Designing a minibinder against a fungal BolA-like protein

The site on this fungal BolA-like protein poses a problem of mixed chemistry. Its helices and neighbouring strands expose small hydrophobic groups among charged side chains, histidines and stretches of polar backbone. A binder has to cover the greasy parts while compensating the polar ones for the water they lose.

The target sequence is: MPVSKQLLESLLTEKLSPSHLEVIDTSNGCGQSFDVLVVSSLFEGKSVLQRHRLVNEAAKAEIAEIHAFSQKTYTPEQWRVMVEKQAAQESDQP

The starting binder, 89 residues long, is: SIEAKIRAFLEEDVQSEKLRRLYLKYFLASAREYPPTGEFARDYANFIRFIAREGRKGLSPRSQELNIQAYYVFLQYLEELREKARAAQ

Here is the predicted structure of the unmutated complex.
């Protein structure tokens, strides 16, 4: 079964209740390579390994069918800090 | 053995067969030159140095990034194994 961006978004939303989610097809729409960024309170208190396991389990069969899968996982607080830091850097640019 | 741990990690925590083959190649090659010492920062820095050298030999920037990210998770996997072994004593 081909894996779609929309299918991954649906599965990750259902299983991880993300406050922010980005799913990018890095294979030019062919559904063979994806980068995801997941922000969820379910990641609080977990190592990166443990967070990756949660994501993998949420879409295990689908991820197994794609050639490349990369993920970035943040808590809402980590994401808030990153967004604030990025915004401050952009406003300070000459 | 380090090879058995690498293979177990890849089977358990990397779903893509293409990525498993990529990581197996470079994780094994790195372990031969820089056997993991158990010191996370040192082991990670050594792998980054190894991958930078592979980049100069032609490993694509995307494959370098994937390997570096995956190795961080692998080092956490090794820490988990050591914690399990300690708890079982």
């Amino acid at each position: 079964m081909p894996v779609s961006k929309q299918l991954l978004e649906s599965l990750l939303t259902e299983k991880l209740s993300p406050s922010h989610l980005e799913v990018i097809d890095t294979s030019n729409g062919c559904g063979q390579s994806f980068d995801v960024l997941v922000v969820s309170s379910l990641f609080e208190g977990k190592s990166v390994l443990q967070r990756h396991r949660l994501v993998n389990e949420a879409a295990k069969a689908e991820i197994a069918e794609i050639h490349a899968f990369s993920q970035k996982t943040y808590t809402p607080e980590q994401w808030r800090v990153m967004v604030e830091k990025q915004a401050a850097q952009e406003s300070d640019q000459p | 053995s380090i090879e058995a741990k690498i293979r177990a990690f890849l089977e358990e925590d990397v779903q893509s067969e293409k990525l498993r083959r990529l990581y197996l190649k470079y994780f094994l090659a790195s372990a031969r030159e820089y056997p993991p010492t158990g010191e996370f920062a040192r082991d990670y820095a050594n792998f980054i140095r190894f991958i930078a050298r592979e980049g100069r030999k032609g490993l694509s920037p995307r494959s370098q990034e994937l390997n570096i990210q995956a190795y961080y998770v692998f080092l956490q996997y090794l820490e988990e194994l050591r914690e399990k072994a300690r708890a079982a004593q």

All structures and binding effects here are computed estimates, which only experiments could confirm. Each variant is made from the best design so far, called the parent, and compared with it. Target residues are always labelled as such, and all others belong to the binder.

Y72Q+V73S+Q76V likely makes a much looser binder than the starting design. In the parent's fourth helix, Y72 rests against target V48 and V73 against target L49, while Q76 hydrogen-bonds to the backbone of both target residues. The variant has no reliable bound structure. It puts polar groups at the hydrophobic contacts and a hydrocarbon at the hydrogen-bonding one, and any of these could explain the loss.

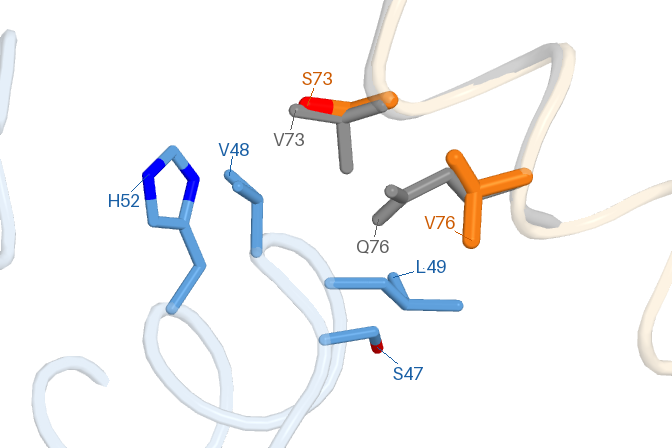
Q76V and V73S, overlaid on the parent's pose near target S47, V48, L49 and H52, with old side chains gray, new ones orange and target residues blue. Only one of the repeated predictions is pictured each time, with dashes for its possible hydrogen bonds; the text counts only contacts that most of the models share.

For Q15S+L19F+E80W, the computed outcome is strongly negative for binding. The parent's loop residue Q15 lies against target N56 and I63, L19 in the second helix meets target A68, and E80 in the fourth forms a salt bridge with target R53. Tryptophan cannot replace that charge pair, but the variant's placement is uncertain and the effects cannot be separated.

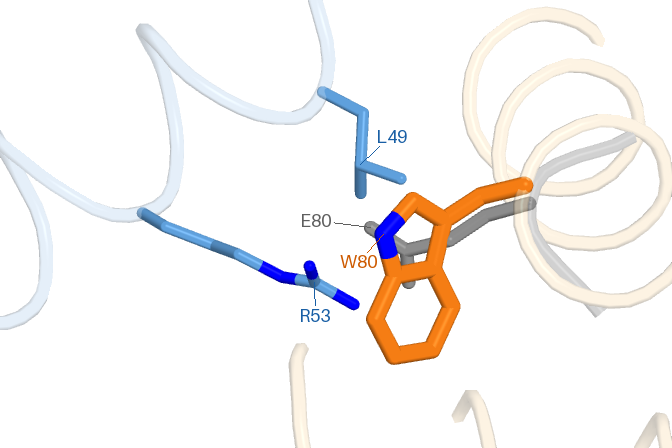
E80W, overlaid on the parent's pose beside target L49 and R53.

The D13W+L66Q+V73S form is predicted to grip the target less tightly. In the parent, loop residue D13 pairs with target R53 and makes a backbone hydrogen bond to target N56, while L66 only grazes target S70. No dependable pose emerges. Losing the aspartate's charge or the valine's contact with target L49 is a plausible cause.

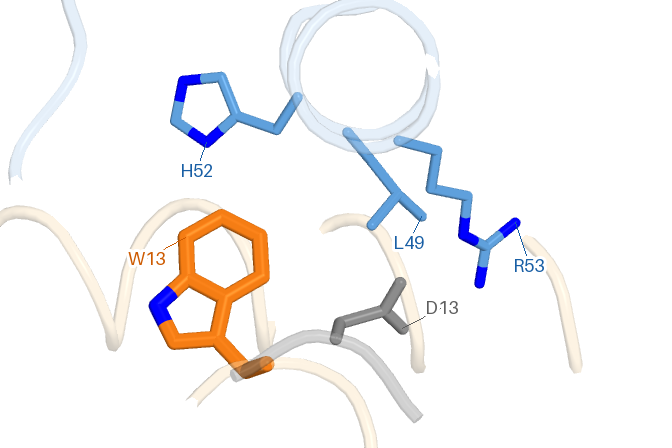
D13W, superimposed on the parent's pose near target L49, H52 and R53.

E11A+L19A+Q76E likely makes a tighter binder, and this variant becomes the parent. Position 11, in the first helix, has no lasting target contact before or after. A19 gives up the leucine's contact with target A68 and only brushes target H67. E76 keeps the hydrogen bonds to the backbone of target V48 and L49, and its packing shifts from the latter to the former. A carboxylate may suit the backbone NH groups at the start of this target helix better than an amide does, although Q76E is not tested alone.

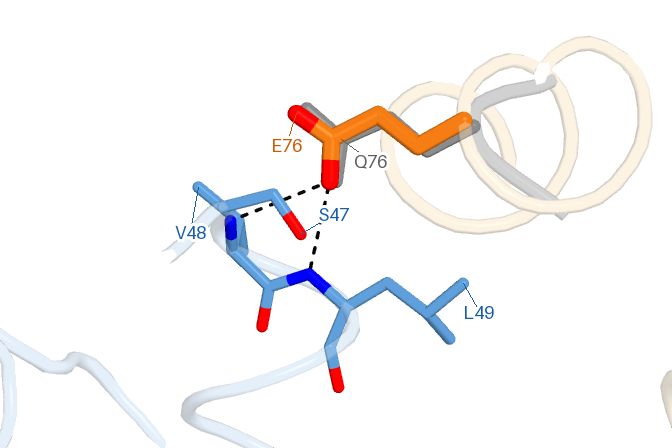
Q76E beside target S47, V48 and L49.

Against this new parent, Y72L is computed to be negative for binding. The tyrosine lies against target V48, whereas leucine finds no consistent partner. R62 gains a hydrogen bond to target S33, evidently without making up the difference. The aromatic ring probably supplies reach and surface that leucine lacks.

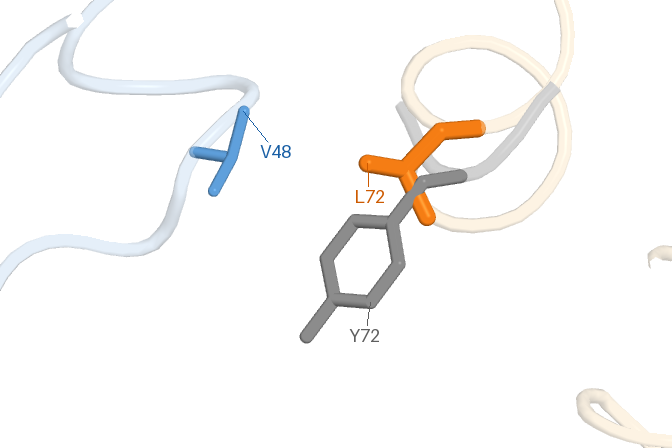
Y72L beside target V48.

The D13Y+S16D+E65Q form is expected to hold the target far less tightly. The parent's D13 touches target L49 as well as pairing with target R53, S16 in the same loop hydrogen-bonds to the backbone of target H67, and E65 hardly reaches target K72. The variant cannot be placed with confidence. Tyrosine removes a charge and aspartate lacks serine's hydroxyl donor, so both loop attachments may suffer.

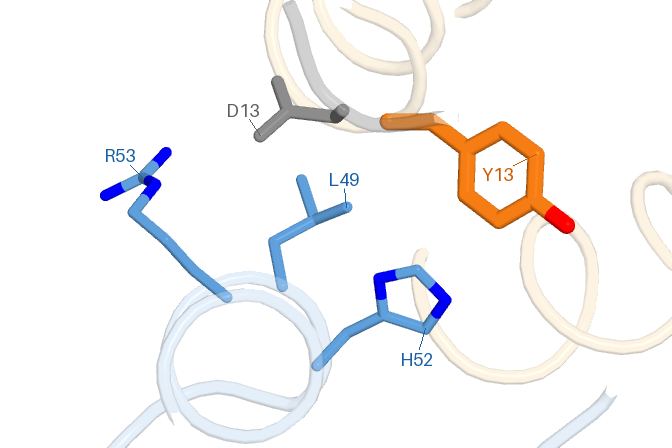
D13Y near target L49, H52 and R53.

R62W+E65W+E76R likely loosens binding greatly. These changes in the fourth helix remove the arginine that pairs with target D35, add bulk near target K72, and reverse the charge facing the backbone of target V48 and L49. Arginine is ill suited to accepting hydrogen bonds there, but without a trustworthy structure its share of the loss is unknown.

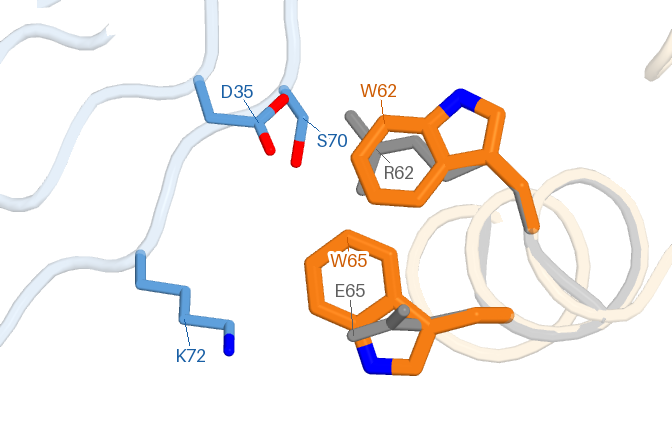
R62W and E65W, overlaid on the parent's pose near target D35, S70 and K72.

The computed effect of Q15D+S16N+V73I is strongly negative. The parent uses these positions to meet target N56 and I63, the backbone of target H67, and target L49, respectively. The variant settles into no convincing pose. Aspartate and asparagine may reshape the loop, while isoleucine adds bulk at an existing contact.

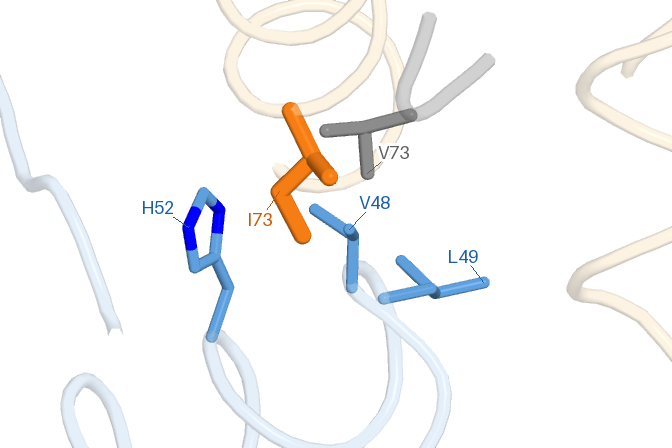
V73I near target V48, L49 and H52.

The Q15L+E39D+V73L form is predicted to grip about as tightly as the parent, and is not carried forward. L73 extends the valine's contact with target L49 to target V48 and H52. L15 leaves target N56 and I63 and just skims target A64, and loop position 39 makes no steady contact either way. Meanwhile D13 trades its salt bridge to target R53 and its backbone hydrogen bond for new hydrogen bonds to target H52 and N56. The gains and losses may simply cancel.

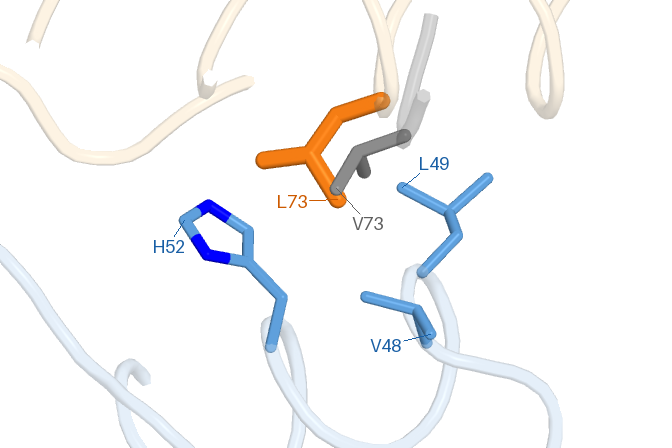
V73L near target V48, L49 and H52.

V73I alone likely gives a looser binder. Like leucine, isoleucine reaches target V48 and H52 as well as target L49, so the contacts do not explain the loss. Its particular shape may fit awkwardly, a reminder that touching more residues need not mean fitting better.

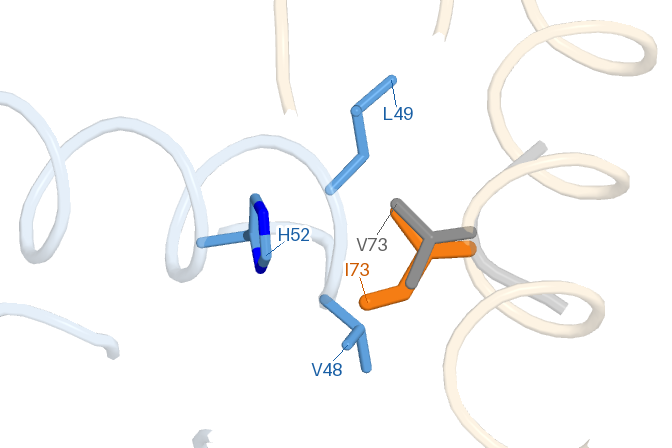
The single change V73I beside target V48, L49 and H52.

D13L+E76N+E80S is computed to be strongly unfavorable for binding. It removes both acids that pair with target R53 and shortens the side chain that reaches the backbone of target V48 and L49. No reliable complex results, which is consistent with this part of the target needing well-placed carboxylates.

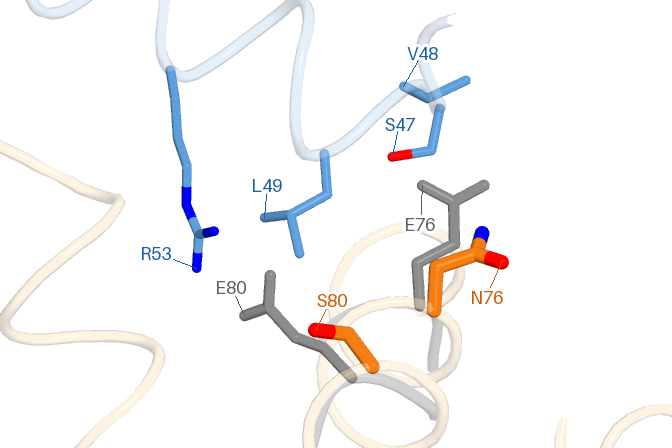
E76N and E80S, superimposed on the parent's pose near target S47, V48, L49 and R53.

The Q15E+L66N+E76V form is modelled as gripping far less tightly. E15 keeps the contacts with target N56 and I63 and adds target K60 and A64, while position 66 stays marginal to target S70. V76 still touches target V48, but its side chain cannot hydrogen-bond to the backbone. Nearby, V73 gains contact with target V48, and E80 exchanges its salt bridge with target R53 for a hydrogen bond to target S47. The lost polar interactions probably outweigh the added packing.

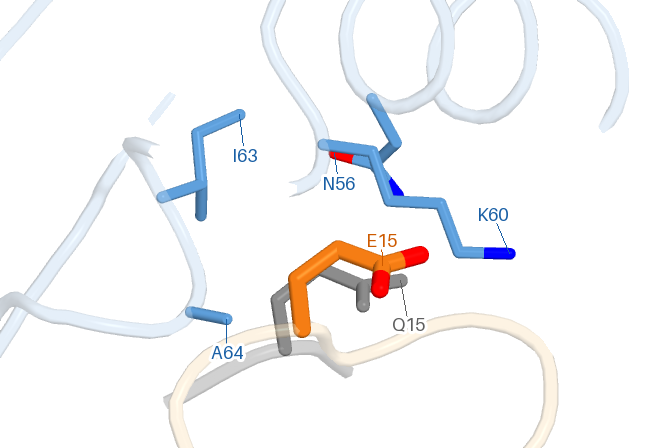
Q15E among target N56, K60, I63 and A64.

Y77M likely makes a much looser binder. Y77, in the fourth helix, has only glancing contact with target L49 and R53, yet replacing it leaves no well-defined complex. Such light contact does not account for so large an effect. The ring might instead support the binder's own fold or position its neighbours.

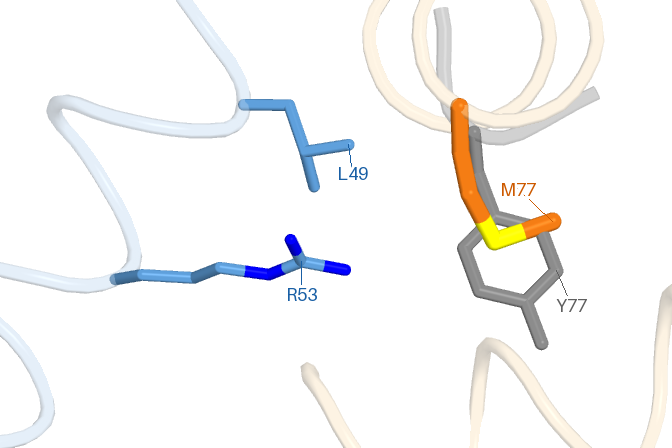
Y77M, overlaid on the parent's pose beside target L49 and R53.

For D13T+E65A+E76P, the computed outcome is strongly negative, with no secure placement on the target. Threonine cannot reproduce the salt bridge to target R53, while alanine removes only a faint contact with target K72. Proline takes away the carboxylate that bonds to the backbone of target V48 and L49, and may also distort the fourth helix.

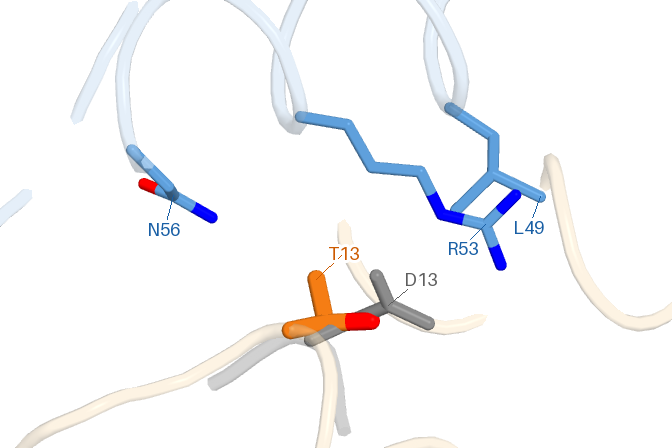
D13T, superimposed on the parent's pose near target L49, R53 and N56.

The K18Y form is predicted to grip more tightly, and becomes the parent. At this position in the second helix, both lysine and tyrosine lie against target H67, but a flat ring plausibly matches the histidine better than a flexible, charged chain. Hydrogen bonds also appear from R62 to target S33 and from E76 to target S47, so the whole binder may sit a little differently.

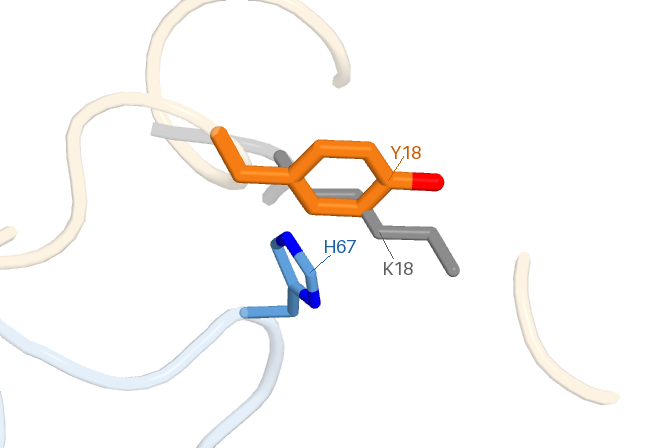
K18Y beside target H67.

Q15L+A19L+Q69D likely makes a tighter binder again, and is carried forward. In the fourth helix, D69 replaces a hydrogen bond to target S70 with a salt bridge to target K72. L19 restores the packing against target A68 that alanine lacks. L15 gives up the glutamine's contacts with target N56 and I63 and only brushes target A64. As in the earlier variant containing Q15L, D13 turns from target R53 toward target H52, but here E12 takes over the salt bridge. The new charge pairs and restored packing could each contribute, and no single change can be credited.

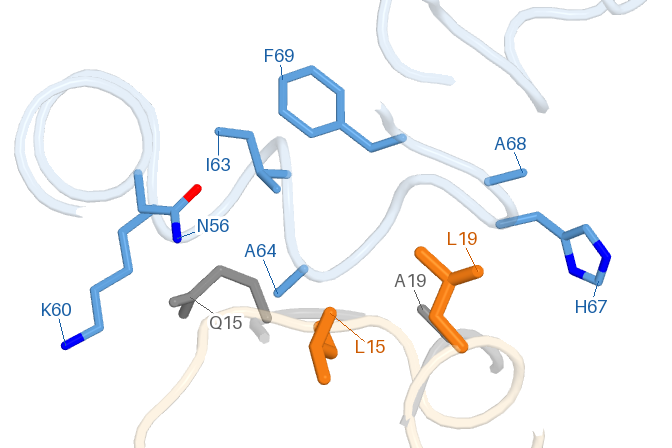
Q15L and A19L near target N56, K60, I63, A64, H67, A68 and F69.

This variant is the best overall, with a confidently modelled interface and predicted binding far better than the start's. It carries E11A+Q15L+K18Y+Q69D+Q76E, with position 19 back at leucine.

Its sequence is: SIEAKIRAFLAEDVLSEYLRRLYLKYFLASAREYPPTGEFARDYANFIRFIAREGRKGLSPRSQELNIDAYYVFLEYLEELREKARAAQ

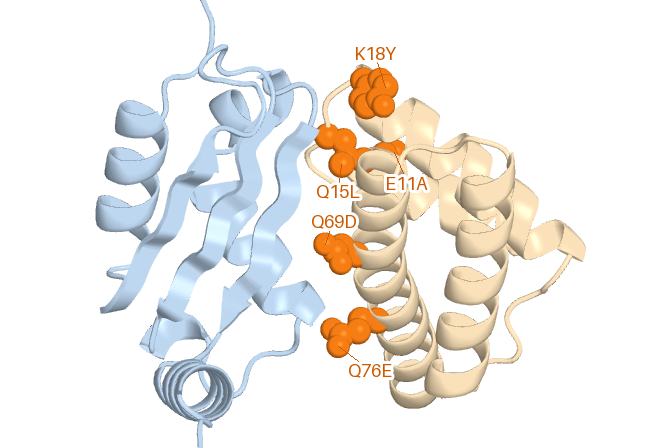
The whole final complex, with the target pale blue, the binder pale orange and side chains that differ from the start as orange spheres.

The predictions favor a binder that surrounds target V48 and L49 with both hydrophobic and hydrogen-bonding groups. That means an aromatic ring at 72, valine at 73 (leucine may be tolerated), and glutamate at 76 to meet the target backbone and target S47. Around this patch they favor complementary charges: E12 and E80 for target R53, D69 for target K72, and R62 for target D35. In the loop and second helix, D13 hydrogen-bonds to target H52 and N56, V14 lies against target N56, K60, I63 and A64, the small polar S16 and aromatic Y18 engage target H67, and L19 covers target A68.

Single changes argue against leucine at 72, isoleucine at 73 and methionine in place of Y77. Combined changes suggest, less directly, keeping the acids at 13 and 80 and the serine at 16, and avoiding short, hydrophobic or positive side chains, or proline, at 76. On this target, the predictions favor side chains matched in shape and charge over those that merely touch more surface.